Interviewer: The target is an IrrE N-terminal-like domain-containing protein from Megasphaera: MPMNVKQIATMTADKYHTHSPFDIADRRGVRIIYSPLKSVLGYYTRYKRIQCIILQEGLPYPLRRFVCAHELGHSICHADLNTQWLKVNTLVSTDRIEREASTFAVELLLPDQILLTYPDSSVEFMAKLSGIPLALMELKKFIQY

The starting design is an 85-residue minibinder: SSEPLKALGQMVYEILLNLAKIFGVDDETRKAIEEYEKAGPDNLEAARKLIKASMELTKENGIEVSLSPESREKIKEGLKEFEKQ

How does it sit?

Designer: Its short strand pairs with the target strand from Gly42 to Arg46. Its first helix lies against the target's Leu37 to Val40 loop, Tyr43 and Trp85, while its fourth helix forms salt bridges with target Asp95. All structures and binding effects here come from computation, not measurement.

Interviewer: Each mutant builds on the running best, for now the starting design. Gain, loss or no change from the replacement I15V?

Designer: A large predicted gain, so it is carried forward. In the first helix, isoleucine touches target Tyr43 and Trp85. Valine keeps Tyr43 but meets target Leu91 as the pose shifts, and binder Val12 reaches Leu91 too. The smaller side chain may let the surfaces fit more snugly.

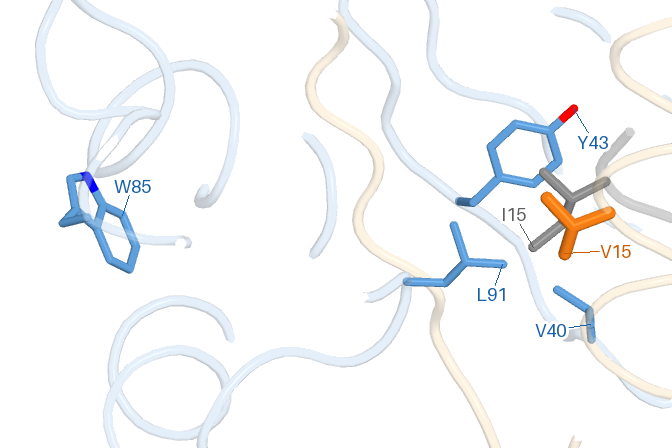
I15V, with the old side chain gray, the new one orange, and target Val40, Tyr43, Trp85 and Leu91 blue. Dashes in these pictures mark polar contacts in a single prediction; the text goes by what most predictions agree on, which may be fewer bonds.

Interviewer: How should the K76R mutant rank against the running best?

Designer: Far below it in predicted binding. This fourth-helix position keeps its salt bridge to target Asp95 and adds contact with target Leu91. But the pose moves and binder Val12 loses Leu91, so the bulkier arginine may disturb the first helix's seating.

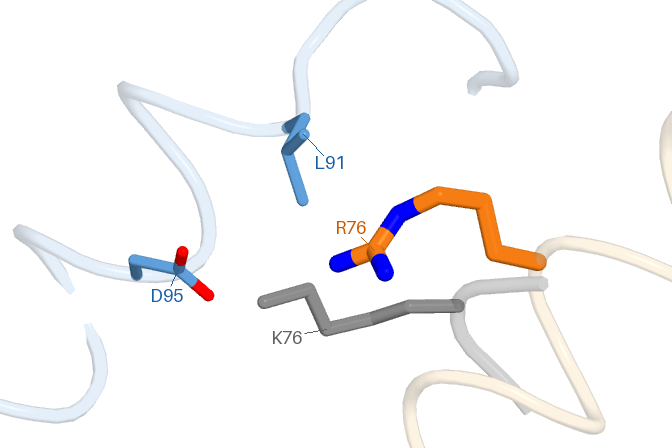
K76R with target Leu91 and Asp95.

Interviewer: Should R72Q be avoided?

Designer: Yes, predicted binding drops. From the fourth helix, arginine hydrogen-bonds to the target backbone at Ser93 and Thr94, pairs with Asp95 and rests against Glu98. Glutamine retains only Glu98, in a different pose. Shorter and uncharged, it cannot supply the salt bridge.

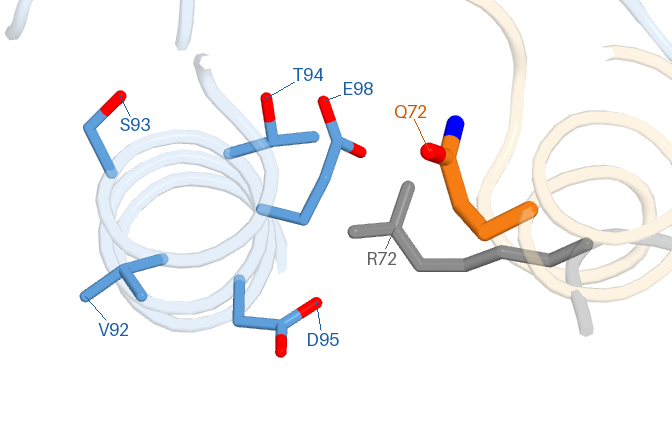
R72Q with target Ser93, Thr94, Asp95 and Glu98.

Interviewer: Tell me if E14A compromises binding.

Designer: Yes, severely, by the prediction. This first-helix glutamate hydrogen-bonds to the backbone of target Lys38 and Ser39, and to the Ser39 side chain. Alanine only grazes target Leu37, and the pose shifts, probably because a polar anchor is gone.

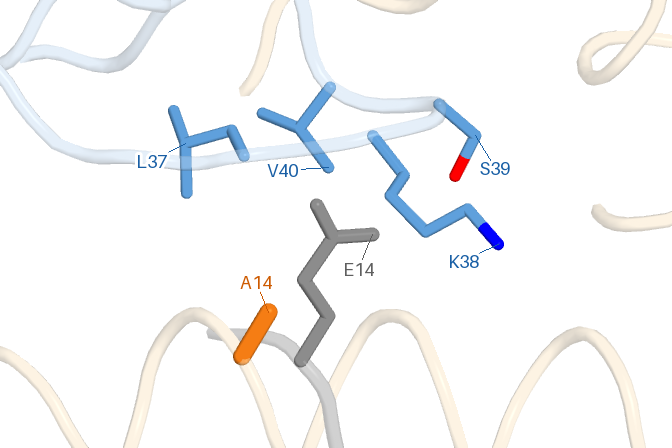
E14A with target Leu37, Lys38, Ser39 and Val40.

Interviewer: Gain, loss or no change from V65Y?

Designer: A predicted loss. On the binder's strand, valine nestles among target Val40, Tyr43 and Leu91, with a backbone hydrogen bond to Leu91. Tyrosine still touches Leu91 but gives up the rest, suggesting that its ring is too large for the space.

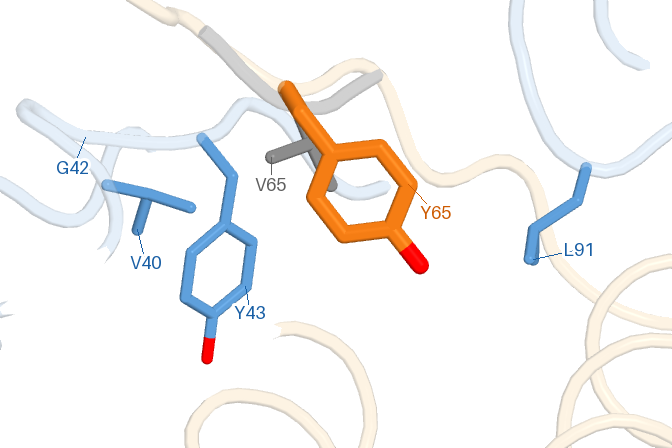
V65Y with target Val40, Tyr43 and Leu91.

Interviewer: Where does L67M rank against the running best?

Designer: Far below, as modelled. Leucine, in the loop after the binder's strand, leans on target Val40. Methionine finds no lasting contact, and the pose shifts. A flexible, unbranched chain may hold this spot poorly.

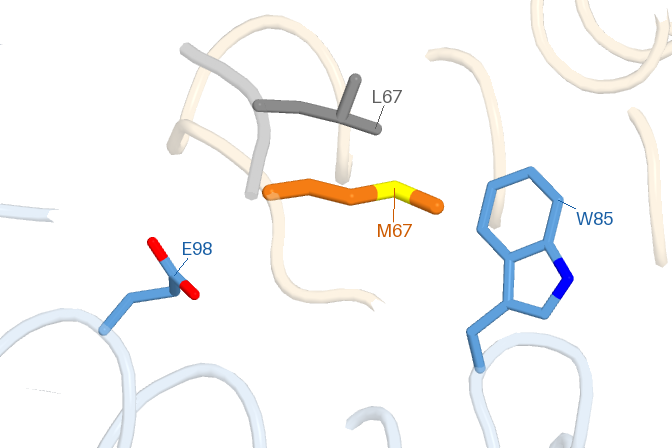
L67M, with the old binder laid onto the new pose, and target Trp85 and Glu98.

Interviewer: Should R72K be avoided?

Designer: Yes, computed binding drops sharply. Lysine keeps the positive charge yet holds none of arginine's target contacts, even with Asp95. Charge alone seems insufficient: arginine's longer reach and its broad, hydrogen-bonding guanidinium group probably matter.

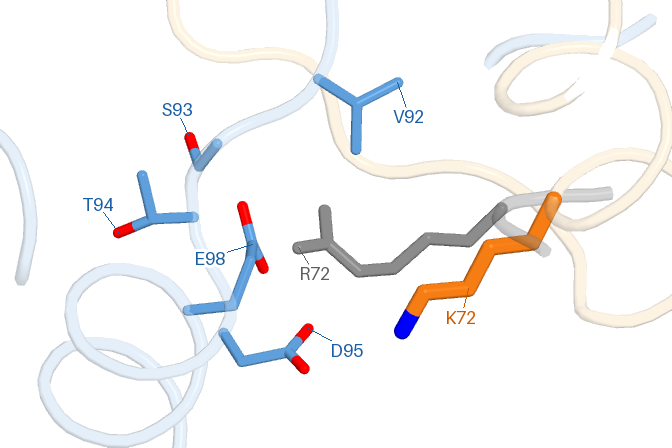
R72K with target Ser93, Thr94, Asp95 and Glu98.

Interviewer: Tell me if F23Y compromises binding.

Designer: Yes, predicted binding is much weaker. Phenylalanine, late in the first helix, sits against target Thr45, Tyr47 and Cys52. Tyrosine leaves Cys52 and hydrogen-bonds to the target backbone at Tyr47 and Ile50. The pose shifts and binder Asn18 loses packing, so accommodating the hydroxyl may pull the helix out of place.

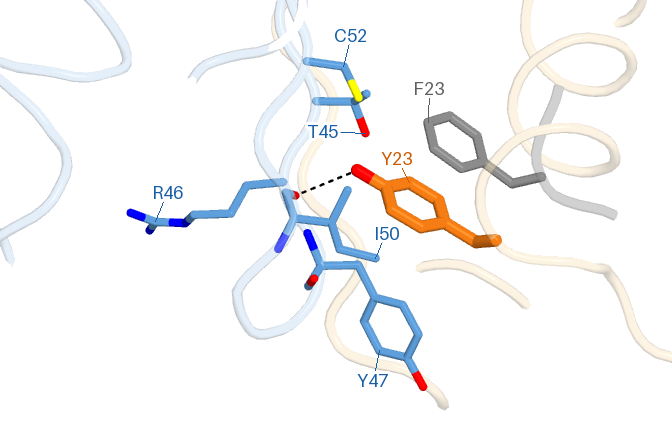
F23Y with target Thr45, Tyr47, Ile50 and Cys52.

Interviewer: Gain, loss or no change from E14W?

Designer: A large computed loss. Tryptophan lies against target Pro36, Leu37 and Lys38 in a shifted pose, without glutamate's hydrogen bonds. Taken with alanine, this suggests that the target loop needs a hydrogen-bond acceptor, and that bulk is no substitute.

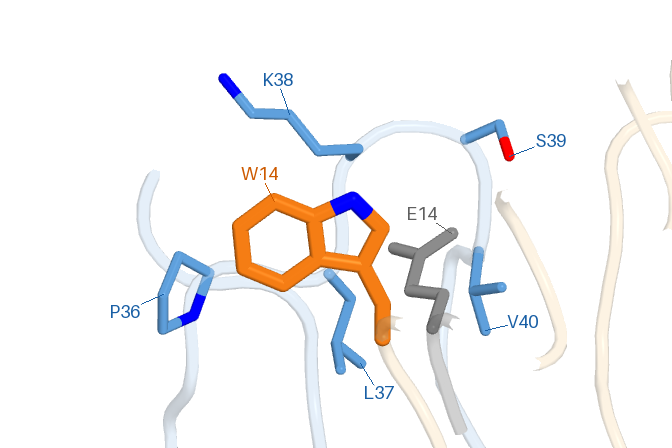
E14W with target Pro36, Leu37, Lys38 and Ser39.

Interviewer: How should the V25M mutant be ranked?

Designer: Far below the running best in predicted binding. Valine, in the loop after the first helix, just brushes target Tyr47. Methionine contacts it more fully, but neighbouring binder Gly24 loses its backbone hydrogen bond to Tyr47. The longer chain may distort the loop.

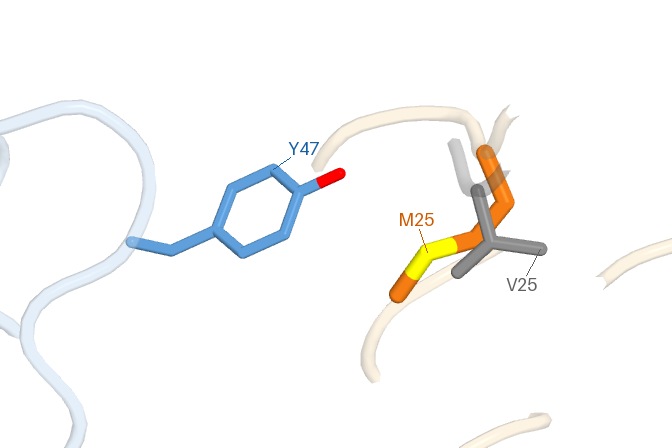
V25M with target Tyr47.

Interviewer: Should L67V be avoided?

Designer: No, it boosts predicted binding and joins the running best. Like leucine, valine rests on target Val40, which methionine fails to hold. A compact, branched side chain may suit this loop, though the contacts don't explain the gain, and some elsewhere are even lost.

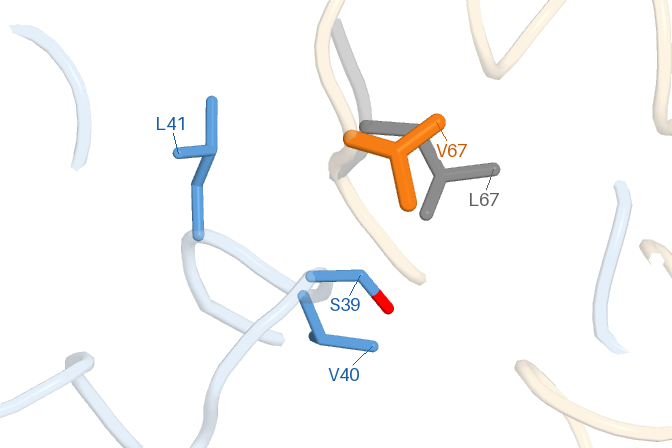
L67V with target Ser39, Val40 and Leu41.

Interviewer: Tell me if S54L compromises binding.

Designer: Yes, modelled binding falls steeply. Serine and leucine both touch target Leu91 from the third helix, but binder Glu14 now loses its hold on target Val40. The added bulk may crowd the nearby first helix.

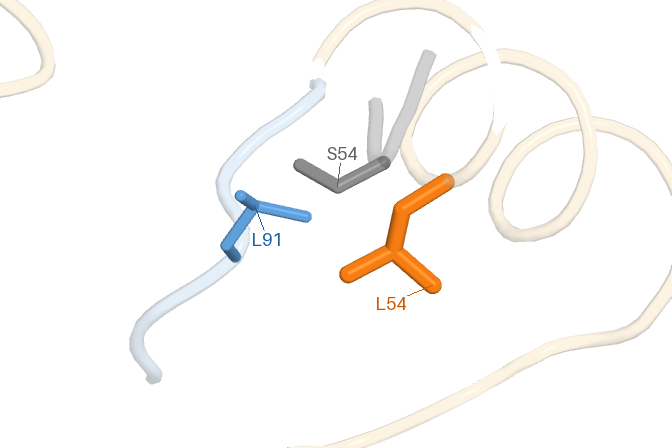
S54L with target Leu91.

Interviewer: Gain, loss or no change from L57K?

Designer: A large predicted loss. This third-helix leucine lies against target Tyr47, whereas lysine makes no stable target contact and the pose moves. The aromatic ring probably prefers a hydrophobic neighbour to a flexible, charged one.

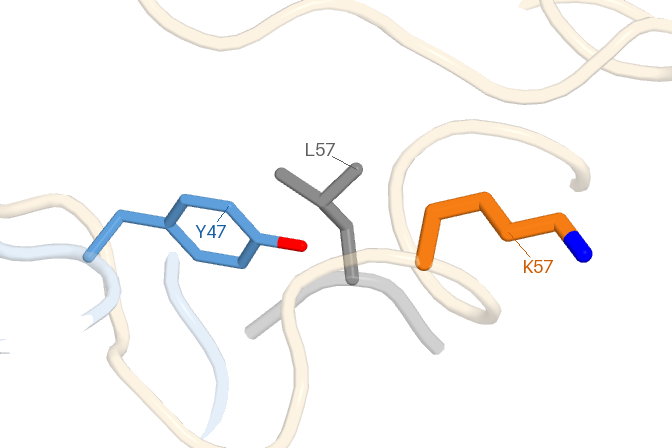
L57K with target Tyr47.

Interviewer: Where does the M11L mutant rank?

Designer: Far below the running best, as computed. In the first helix, methionine reaches target Leu91. Leucine meets target Ser39 and Val40 instead, the pose shifts, and binder Val12 also loses Leu91. Methionine's length and flexibility may be needed here.

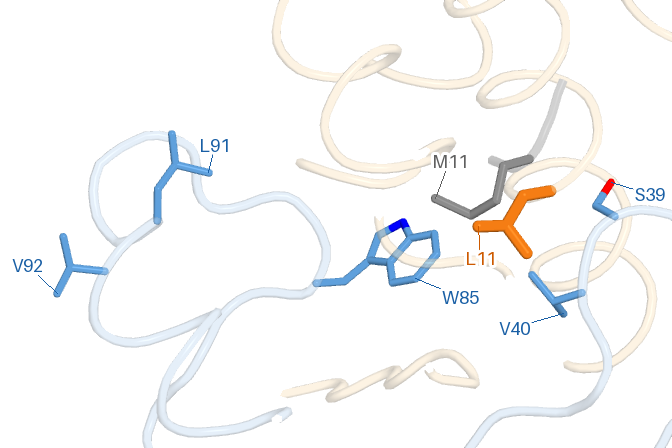
M11L with target Ser39, Val40 and Leu91.

Interviewer: Should K59S be avoided?

Designer: Yes, predicted binding drops a long way. Neither side chain consistently touches the target from this third-helix position. Some packing disappears elsewhere, including binder Ile63 against target Leu91, but the contacts offer no clear cause.

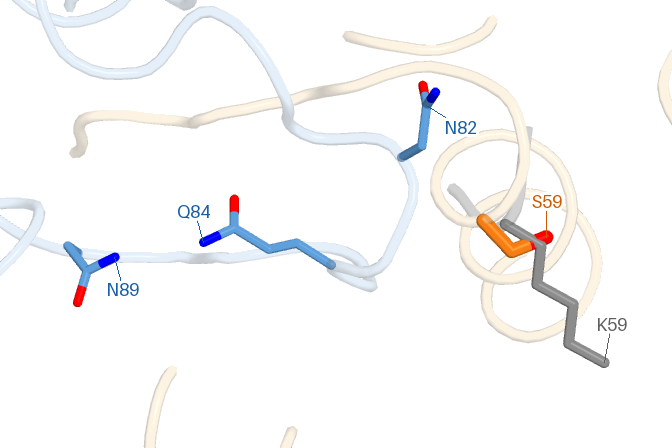
K59S with target Asn82, Gln84 and Asn89.

Interviewer: Tell me if E64Y compromises binding.

Designer: It doesn't; it strengthens predicted binding and is carried forward. On the binder's strand, glutamate sits near the like charge of target Glu98. Tyrosine gives up a hydrogen bond to target Ser93 but keeps the backbone pairing with Tyr44. It settles among target Tyr44, His74, His78 and Ile97 and hydrogen-bonds to the His78 backbone. Fuller packing and less repulsion probably both help.

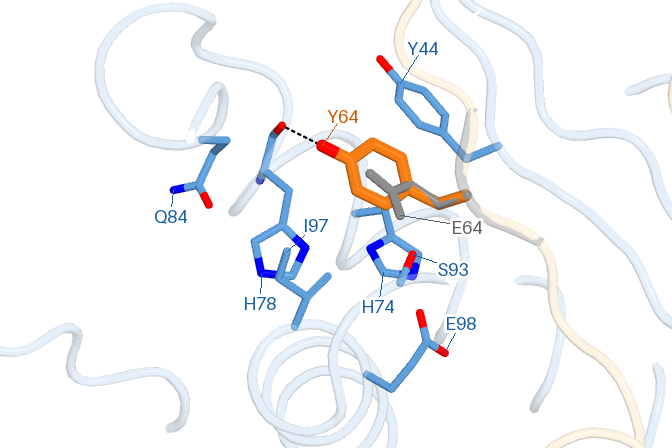
E64Y with target Tyr44, His74, His78, Ile97 and Glu98.

Interviewer: Gain, loss or no change from R72I?

Designer: A large modelled loss. Isoleucine forfeits arginine's hydrogen bonds and its salt bridge to target Asp95, with no lasting contact in exchange. A short hydrophobic chain seems ill suited to this acidic patch.

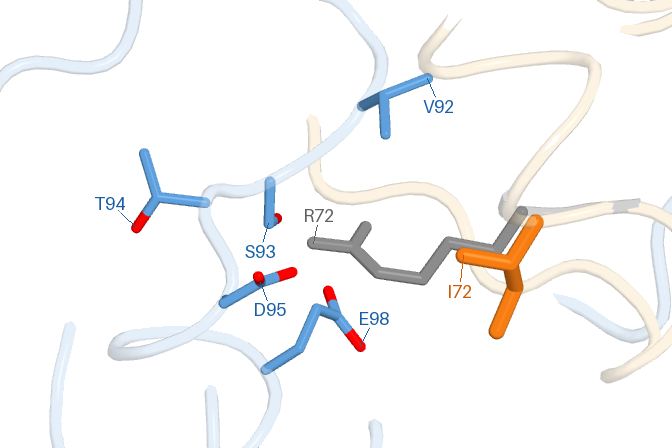
R72I with target Ser93, Thr94, Asp95 and Glu98.

Interviewer: How should L19M be ranked?

Designer: About level with the running best in predicted binding, so it isn't kept. This first-helix leucine touches target Tyr43 and Tyr47. Methionine retains both and adds Thr45, while binder Asn18 loses its packing against Tyr43. These changes may cancel.

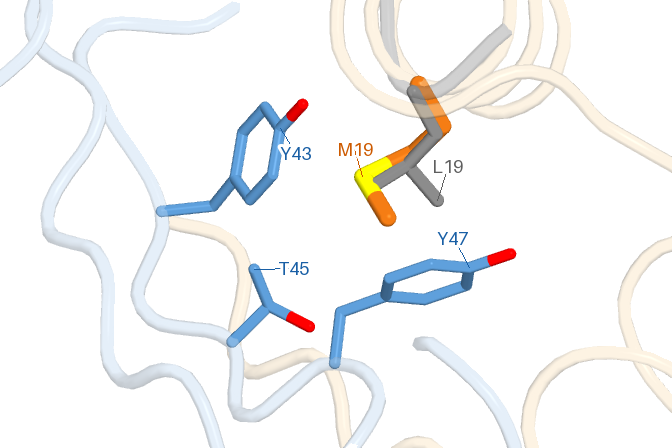
L19M with target Tyr43, Thr45 and Tyr47.

Interviewer: Should F23M be avoided?

Designer: Not necessarily; it's predicted to be roughly neutral, and the running best stands. Methionine keeps target Tyr47, trades Thr45 and Cys52 for Ile50, and hydrogen-bonds through its backbone to target Lys48. The site appears to tolerate another nonpolar side chain better than tyrosine's hydroxyl.

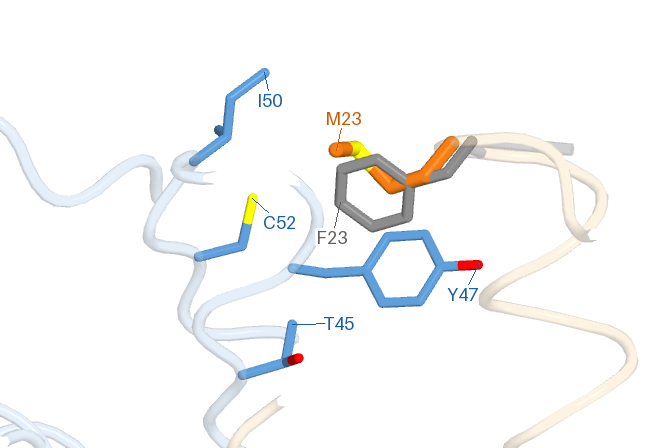
F23M with target Thr45, Tyr47, Ile50 and Cys52.

Interviewer: Which design is best overall?

Designer: The one carrying I15V, L67V and E64Y. It is predicted to bind far better than the start, with a confidently modelled interface: SSEPLKALGQMVYEVLLNLAKIFGVDDETRKAIEEYEKAGPDNLEAARKLIKASMELTKENGIYVSVSPESREKIKEGLKEFEKQ

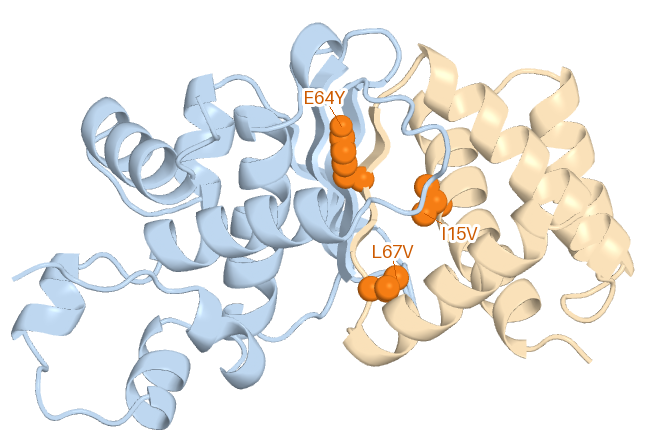
The final complex, with the target pale blue, the binder pale orange, and the I15V, L67V and E64Y side chains as orange spheres.

Interviewer: What does this target want from a binder?

Designer: The predictions favor a binder strand paired with the target's, carrying Tyr64 against target His74, His78 and Ile97, followed by compact Val65 and Val67 against target Val40. They favor two polar anchors on the binder: Glu14, accepting hydrogen bonds from target Lys38 to Val40, and Arg72, gripping target Ser93 to Asp95 with support from binder Lys76.

The hydrophobic side chains need the right size. Binder Met11 and small Val15 suit target Leu91, with Ser54 kept small beside it. Around target Tyr47, the predictions favor leucine at binder position 57, leucine or methionine at 19, and phenylalanine or methionine at 23.

They argue against replacing either anchor, adding bulk at binder positions 25, 54, 65 or 76, and placing a hydroxyl at 23, lysine at 57 or an acid at 64. Binder Lys59 also looks best left alone, despite making no direct contact that lasts.